# Minibinder design against a Clonostachys stress-response A/B barrel domain-containing protein

Target sequence: MAANQHVYHIILIKTKPSTTSIQIDEWAAVAKSNVGKIPGLLSSRIGTPQAPLSTARTKGYEVGVVMIFESAQALADFGKNPIHELSAKLSKEFAEDRLAFDFFDMPLSC

Starting binder, 88 residues: SKYAKEDLDLIWDIRAVLVLVLRDVYGPSDEEKKERFEKVYAMTPDERYNFFLSFIAENEKETFELLKILYGKEVVERVRELVEKFKQ

Predicted starting complex, target first:
Amino acid sequence: MAANQHVYHIILIKTKPSTTSIQIDEWAAVAKSNVGKIPGLLSSRIGTPQAPLSTARTKGYEVGVVMIFESAQALADFGKNPIHELSAKLSKEFAEDRLAFDFFDMPLSC
Amino acid sequence: SKYAKEDLDLIWDIRAVLVLVLRDVYGPSDEEKKERFEKVYAMTPDERYNFFLSFIAENEKETFELLKILYGKEVVERVRELVEKFKQ
């Protein structure tokens, strides 16, 4: 039986001009809470661009999330998790836009 | 400091609960939200610890419901112990 493929779940948040580092910290505290207890979550990373990383090409997306789930079902279940709902509630206050991009790792052919 | 480092760190780490309870209870404007969090971030660790415990003691039901969701049973038990101690 083929194993379930890991899903790479990427969120980029375009921040409103009025966004403060405190708002981002508050959101991050909720987003990282109970991370070890989310079923099927293998890895979670949250951050903002910091020197020496360039912001020239960010297009205003100043907050990034990369989560790796063991399967598409695990990602779907996370969408119903209270941590996701509470986190989304906070990000709405500073998010001008939220881009979600989910993918399976593409096989290399070199 | 007057408190154990691990207790100071725990109470700070659960600051997400303070944020959520304040929104559910007070529904703050952007100005009230900014003022509230600027005050907290300007506090010393000991001051924040006491502020959070006082806040939790005044909002126990809402706080512990969210602590269970966000942090689980072990954190709930420890925070309850700290709150009971604070009330004495």

The site on this Clonostachys protein is mostly helical. Target Val30, Ile83, Leu86 and Leu90 form a hydrophobic patch, bordered by charged Asp25, Glu26, Lys37, Lys89 and Glu93 and by loop residues Ser33 and Asn34. The binder meets it mainly with helices 1 and 4.

All structures and binding effects here are model predictions, and experiments might show otherwise. Each mutant is built on and compared with the reference, the best design so far.

## R23I

Binder Arg23, in helix 1, forms salt bridges with target Glu26 and Glu93 and lies against Leu90. Replacing it with isoleucine is predicted to strengthen binding, and the mutant becomes the reference. Ile23 rests on target Lys89 and Glu93, while binder Leu20 gains contact with target Lys89 and binder Leu66 with target Leu86. This added packing may outweigh the lost salt bridges and the hydrogen bonds lost by binder Tyr41 and Leu70.

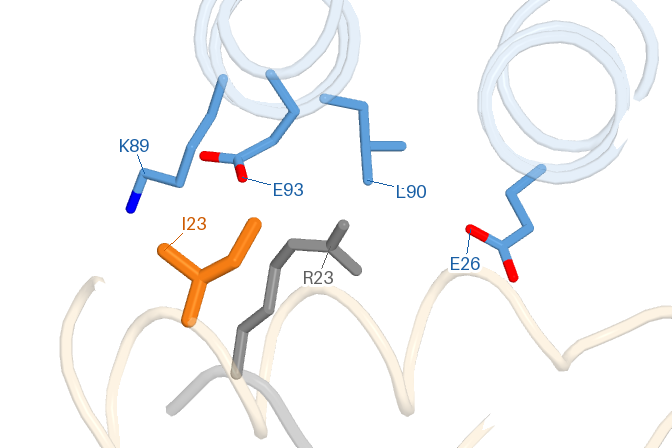
R23I near target Glu26, Lys89, Leu90 and Glu93, with the old side chain gray, the new one orange and target residues blue. The close-ups each come from a single predicted structure, whose polar contacts are dashed; the text follows the consensus of the predictions, so the two can differ.

## N59H, I69E and G72P

Binder Ile69, in helix 4, touches target Leu86. In the loops, binder Gly72 grazes target Lys37 and binder Asn59 has no stable contact. The mutant underperforms badly in silico and cannot be placed reliably on the target. A charge beside a leucine or a rigid proline in the loop could each be responsible.

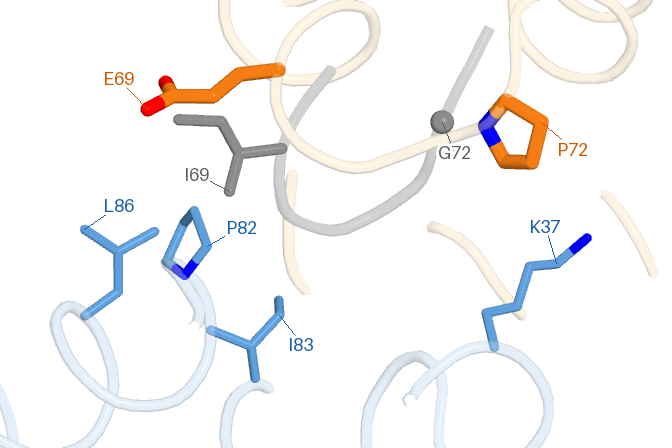
I69E and G72P with target Lys37, Pro82, Ile83 and Leu86.

## A16L

Binder Ala16, in helix 1, sits against target Glu26. Leucine here is predicted to weaken binding sharply, and no dependable binding geometry emerges. There is probably too little room between the helices for the larger side chain.

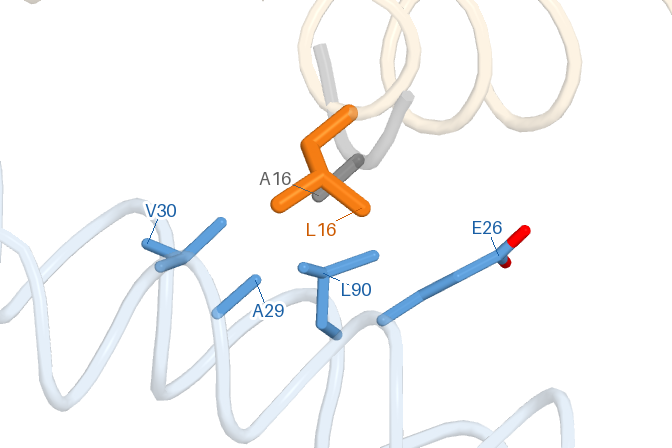
A16L with target Glu26, Ala29, Val30 and Leu90.

## Y71Q

Binder Tyr71, in helix 4, lies on target Ser33 and makes a backbone hydrogen bond to Lys37. The change to glutamine is predicted to impair binding. Gln71 only brushes target Lys37, and binder Leu70 loses contact with target Val30. The ring may help seat this end of the helix.

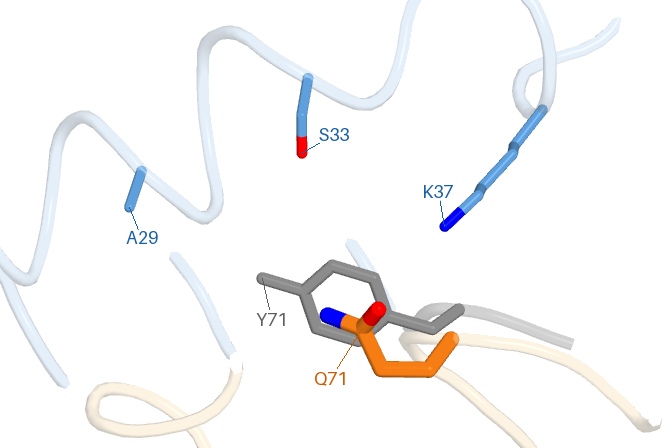
Y71Q with target Ala29, Ser33 and Lys37.

## L20E and I23L

In binder helix 1, Leu20 contacts target Leu86, Lys89 and Leu90, while Ile23 contacts target Lys89 and Glu93. Together the changes are predicted to diminish binding greatly, leaving the binder's placement uncertain. Burying glutamate among leucines is the likelier cause, though neither change is tested alone.

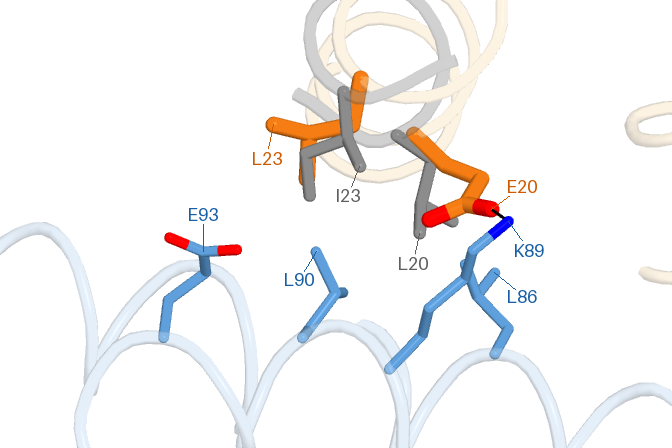
L20E and I23L with target Leu86, Lys89, Leu90 and Glu93.

## Y71L

Leucine replaces binder Tyr71, which touches target Ser33 and Lys37. This mutant underperforms in silico and yields no trustworthy arrangement of the complex. Since neither polar glutamine nor hydrophobic leucine matches tyrosine, its flat ring or its hydroxyl probably matters.

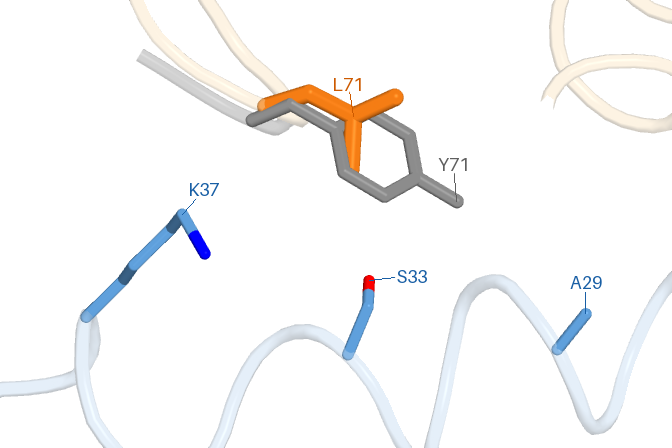
Y71L with target Ala29, Ser33 and Lys37.

## A16G

Glycine removes the methyl group of binder Ala16, which meets target Glu26. The change is predicted to boost binding and is carried forward. Gly16 only skims target Glu26, Ala29, Val30 and Leu90. Elsewhere, binder Arg15 gains contact with target Ala29, binder Glu38 reaches target Ile22, and binder Tyr41 recovers its hydrogen bond to target Asp25. A smaller residue may let the helices settle closer, which also fits the leucine result.

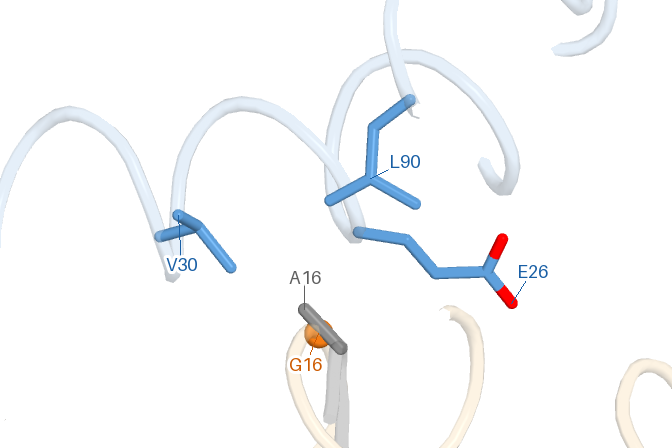
A16G with target Glu26, Val30 and Leu90.

## I69V and L70Y

In binder helix 4, Ile69 touches target Leu86, and Leu70 nestles against target Val30, Ile83 and Leu86. The pair of changes is predicted to impair binding severely, and the mutant finds no reliable position. Tyrosine may be too bulky and polar for this patch, although the shorter valine could also cost packing.

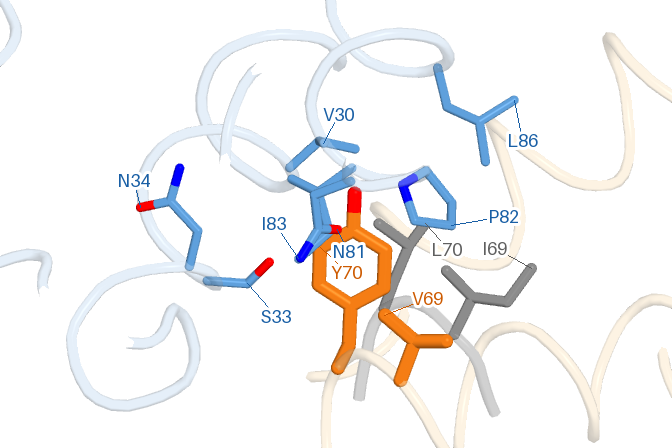
L70Y and I69V with target Val30, Ser33, Asn34, Pro82, Ile83 and Leu86.

## A4S, D13E and I23V

Binder Ala4, in a loop, has no lasting target contact. In helix 1, Asp13 grazes target Ala29 and Ile23 now touches only target Glu93. The mutant outperforms the reference in silico, so all three changes stay. Ser4 remains out of contact, Glu13 still grazes target Ala29, and Val23 has no steady partner. These contacts do not explain the gain, and no single change can be credited.

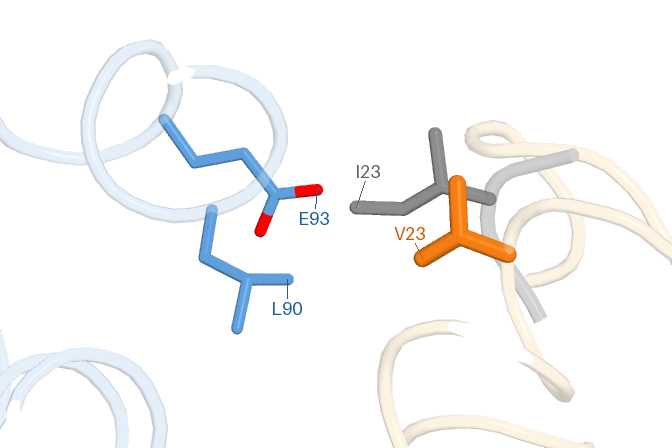
I23V with target Leu90 and Glu93.

## R15L and Y71Q

Binder Arg15, in helix 1, forms a salt bridge with target Asp25 and leans on Ala29, while binder Tyr71 lies on target Ser33. Binding is predicted to weaken greatly, with no convincing docked structure. Y71Q alone is unfavorable on an earlier reference, and losing the salt bridge plausibly adds to the penalty.

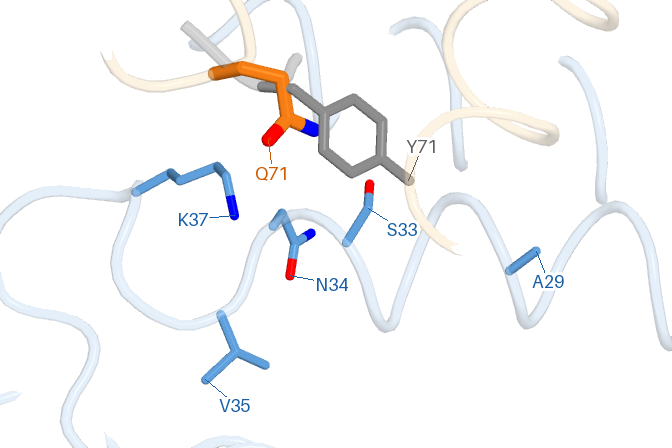
Y71Q with target Ala29, Ser33, Asn34, Val35 and Lys37.

## D24E and L70M

Binder Asp24, in helix 1, forms a salt bridge with target Lys89. Binder Leu70 contacts target Ile83 and Leu86, and its backbone hydrogen-bonds to that of target Asn34. This mutant underperforms by a wide margin in silico. Glu24 keeps the salt bridge, and Met70 touches target Val30, Ile83 and Leu86 but lacks the hydrogen bond. Such modest differences do not account for so large a drop.

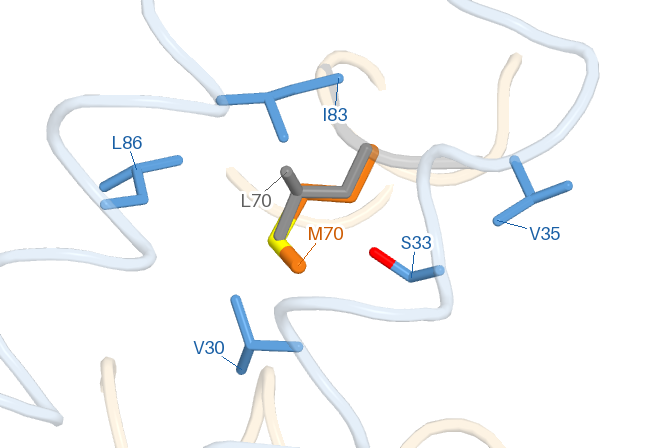
L70M with target Val30, Ser33, Val35, Ile83 and Leu86.

## L70M

Here methionine alone replaces binder Leu70, the partner of target Asn34, Ile83 and Leu86. Predicted binding is about unchanged, and the reference keeps leucine. Met70 lies against target Val30, Ser33 and Leu86, so a flexible hydrophobic chain seems acceptable even without the hydrogen bond. This points to D24E, alone or combined with methionine, as the source of the previous drop.

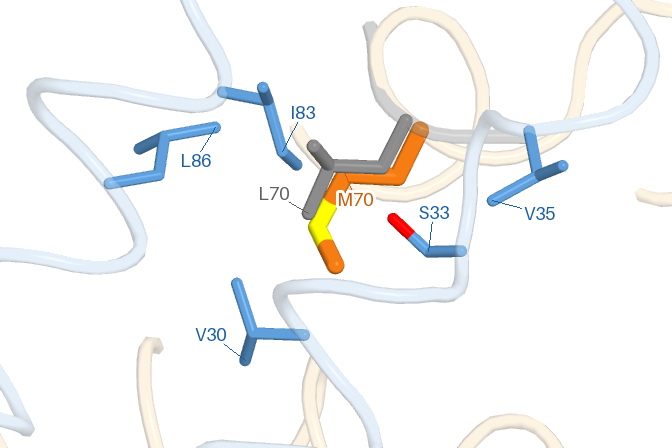
L70M with target Val30, Ser33, Val35, Ile83 and Leu86.

## V75T

Binder Val75, in helix 5, makes no steady contact with the target. With threonine, the mutant performs much like the reference in silico and is not kept. Thr75 is also out of contact, which probably explains why the added hydroxyl matters little.

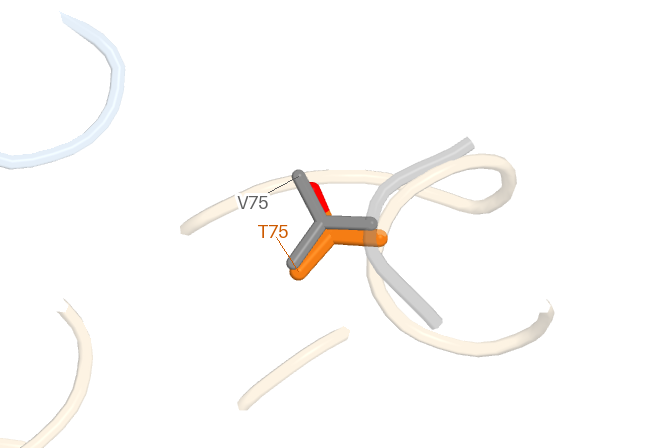
V75T, with no target residue near enough to draw.

## V23R and S54G

Neither binder Val23 in helix 1 nor Ser54 in helix 3 holds a stable target contact. The two changes are predicted to improve binding, and both enter the reference. Arg23 restores the salt bridges to target Glu26 and Glu93, Gly54 stays out of contact, and binder Glu38 now lies near the like-charged target Glu26.

The salt bridges are a plausible source of the gain, but S54G may contribute. Isoleucine outperforms arginine in silico in the starting design, so the preference at position 23 may depend on the surrounding sequence.

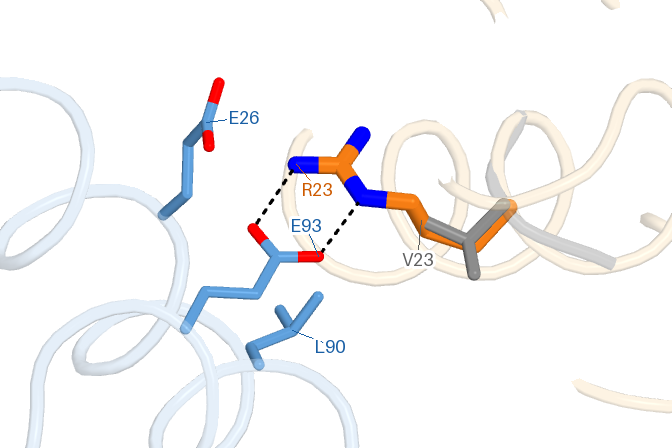
V23R with target Glu26, Leu90 and Glu93.

## E13D and N50E

Binder Glu13 just reaches target Ala29, and binder Asn50, in helix 3, has no regular partner on the target. Changing both is predicted to diminish binding. Asp13 makes the same faint contact and Glu50 makes none, so the interface offers no explanation. Aspartate's lower helix propensity or the added negative charge might be involved.

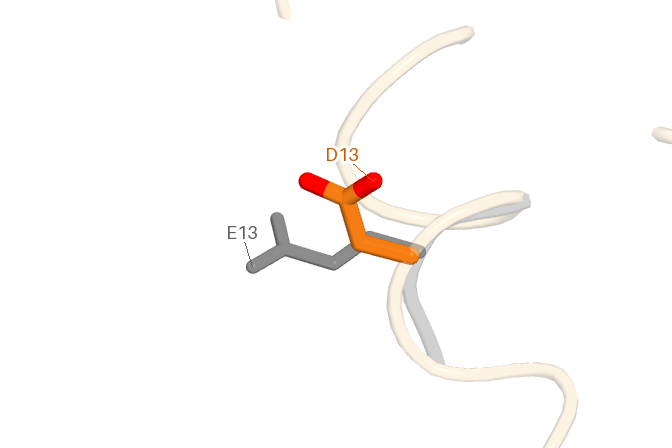
E13D, with no target residue near enough to draw.

## K68E

Binder Lys68 lies in helix 4 without a steady target contact. Reversing its charge leaves predicted binding about the same, and lysine is retained. Glu68 is likewise out of contact, suggesting that charge matters little here.

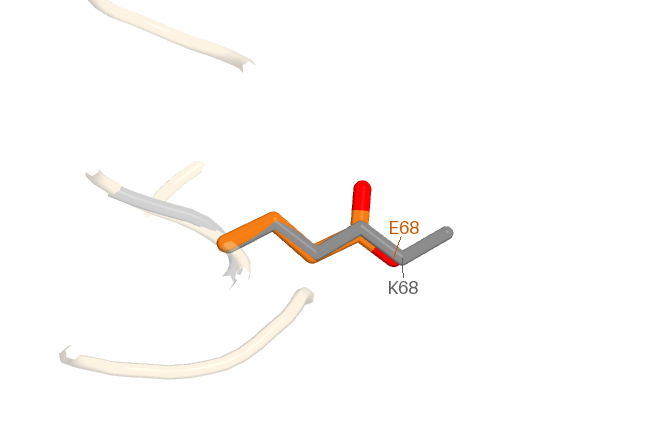
K68E, with no target residue near enough to draw.

## Final design

The best design overall is the V23R and S54G mutant. It far outperforms the starting binder in silico, and its interface is modelled with confidence. With Arg23 restored, the net changes are A4S, D13E, A16G and S54G.

Final sequence: SKYSKEDLDLIWEIRGVLVLVLRDVYGPSDEEKKERFEKVYAMTPDERYNFFLGFIAENEKETFELLKILYGKEVVERVRELVEKFKQ

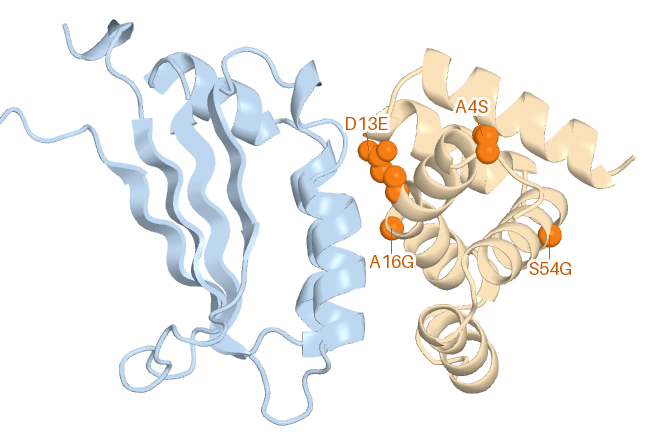
The final complex, with the target pale blue, the binder pale orange and side chains that differ from the start as orange spheres.

## What the target wants

The predictions favor a hydrophobic center with matched charges around it. Binder Val19 and Leu20 cover target Leu90, with Leu20 also reaching Val30 and Leu86. Binder Leu66 and Leu70 meet target Leu86, and binder Ile69 meets target Pro82. Methionine is tolerated at binder position 70, while position 16 does best with the smallest residue, glycine.

At the rim, binder Arg15 pairs with target Asp25, binder Asp24 with target Lys89, and binder Arg23 with target Glu26 and Glu93, although position 23 also accepts isoleucine or valine. Binder Tyr41 anchors on target Ile22 and Asp25, and binder Tyr71 on target Ser33 and Lys37.

The predictions argue most directly against bulk at binder position 16 and against replacing Tyr71 with glutamine or leucine. Glutamate at 20, 24 or 69, leucine at 15, tyrosine at 70 and proline at 72 are also suspect, though each appears only alongside other changes.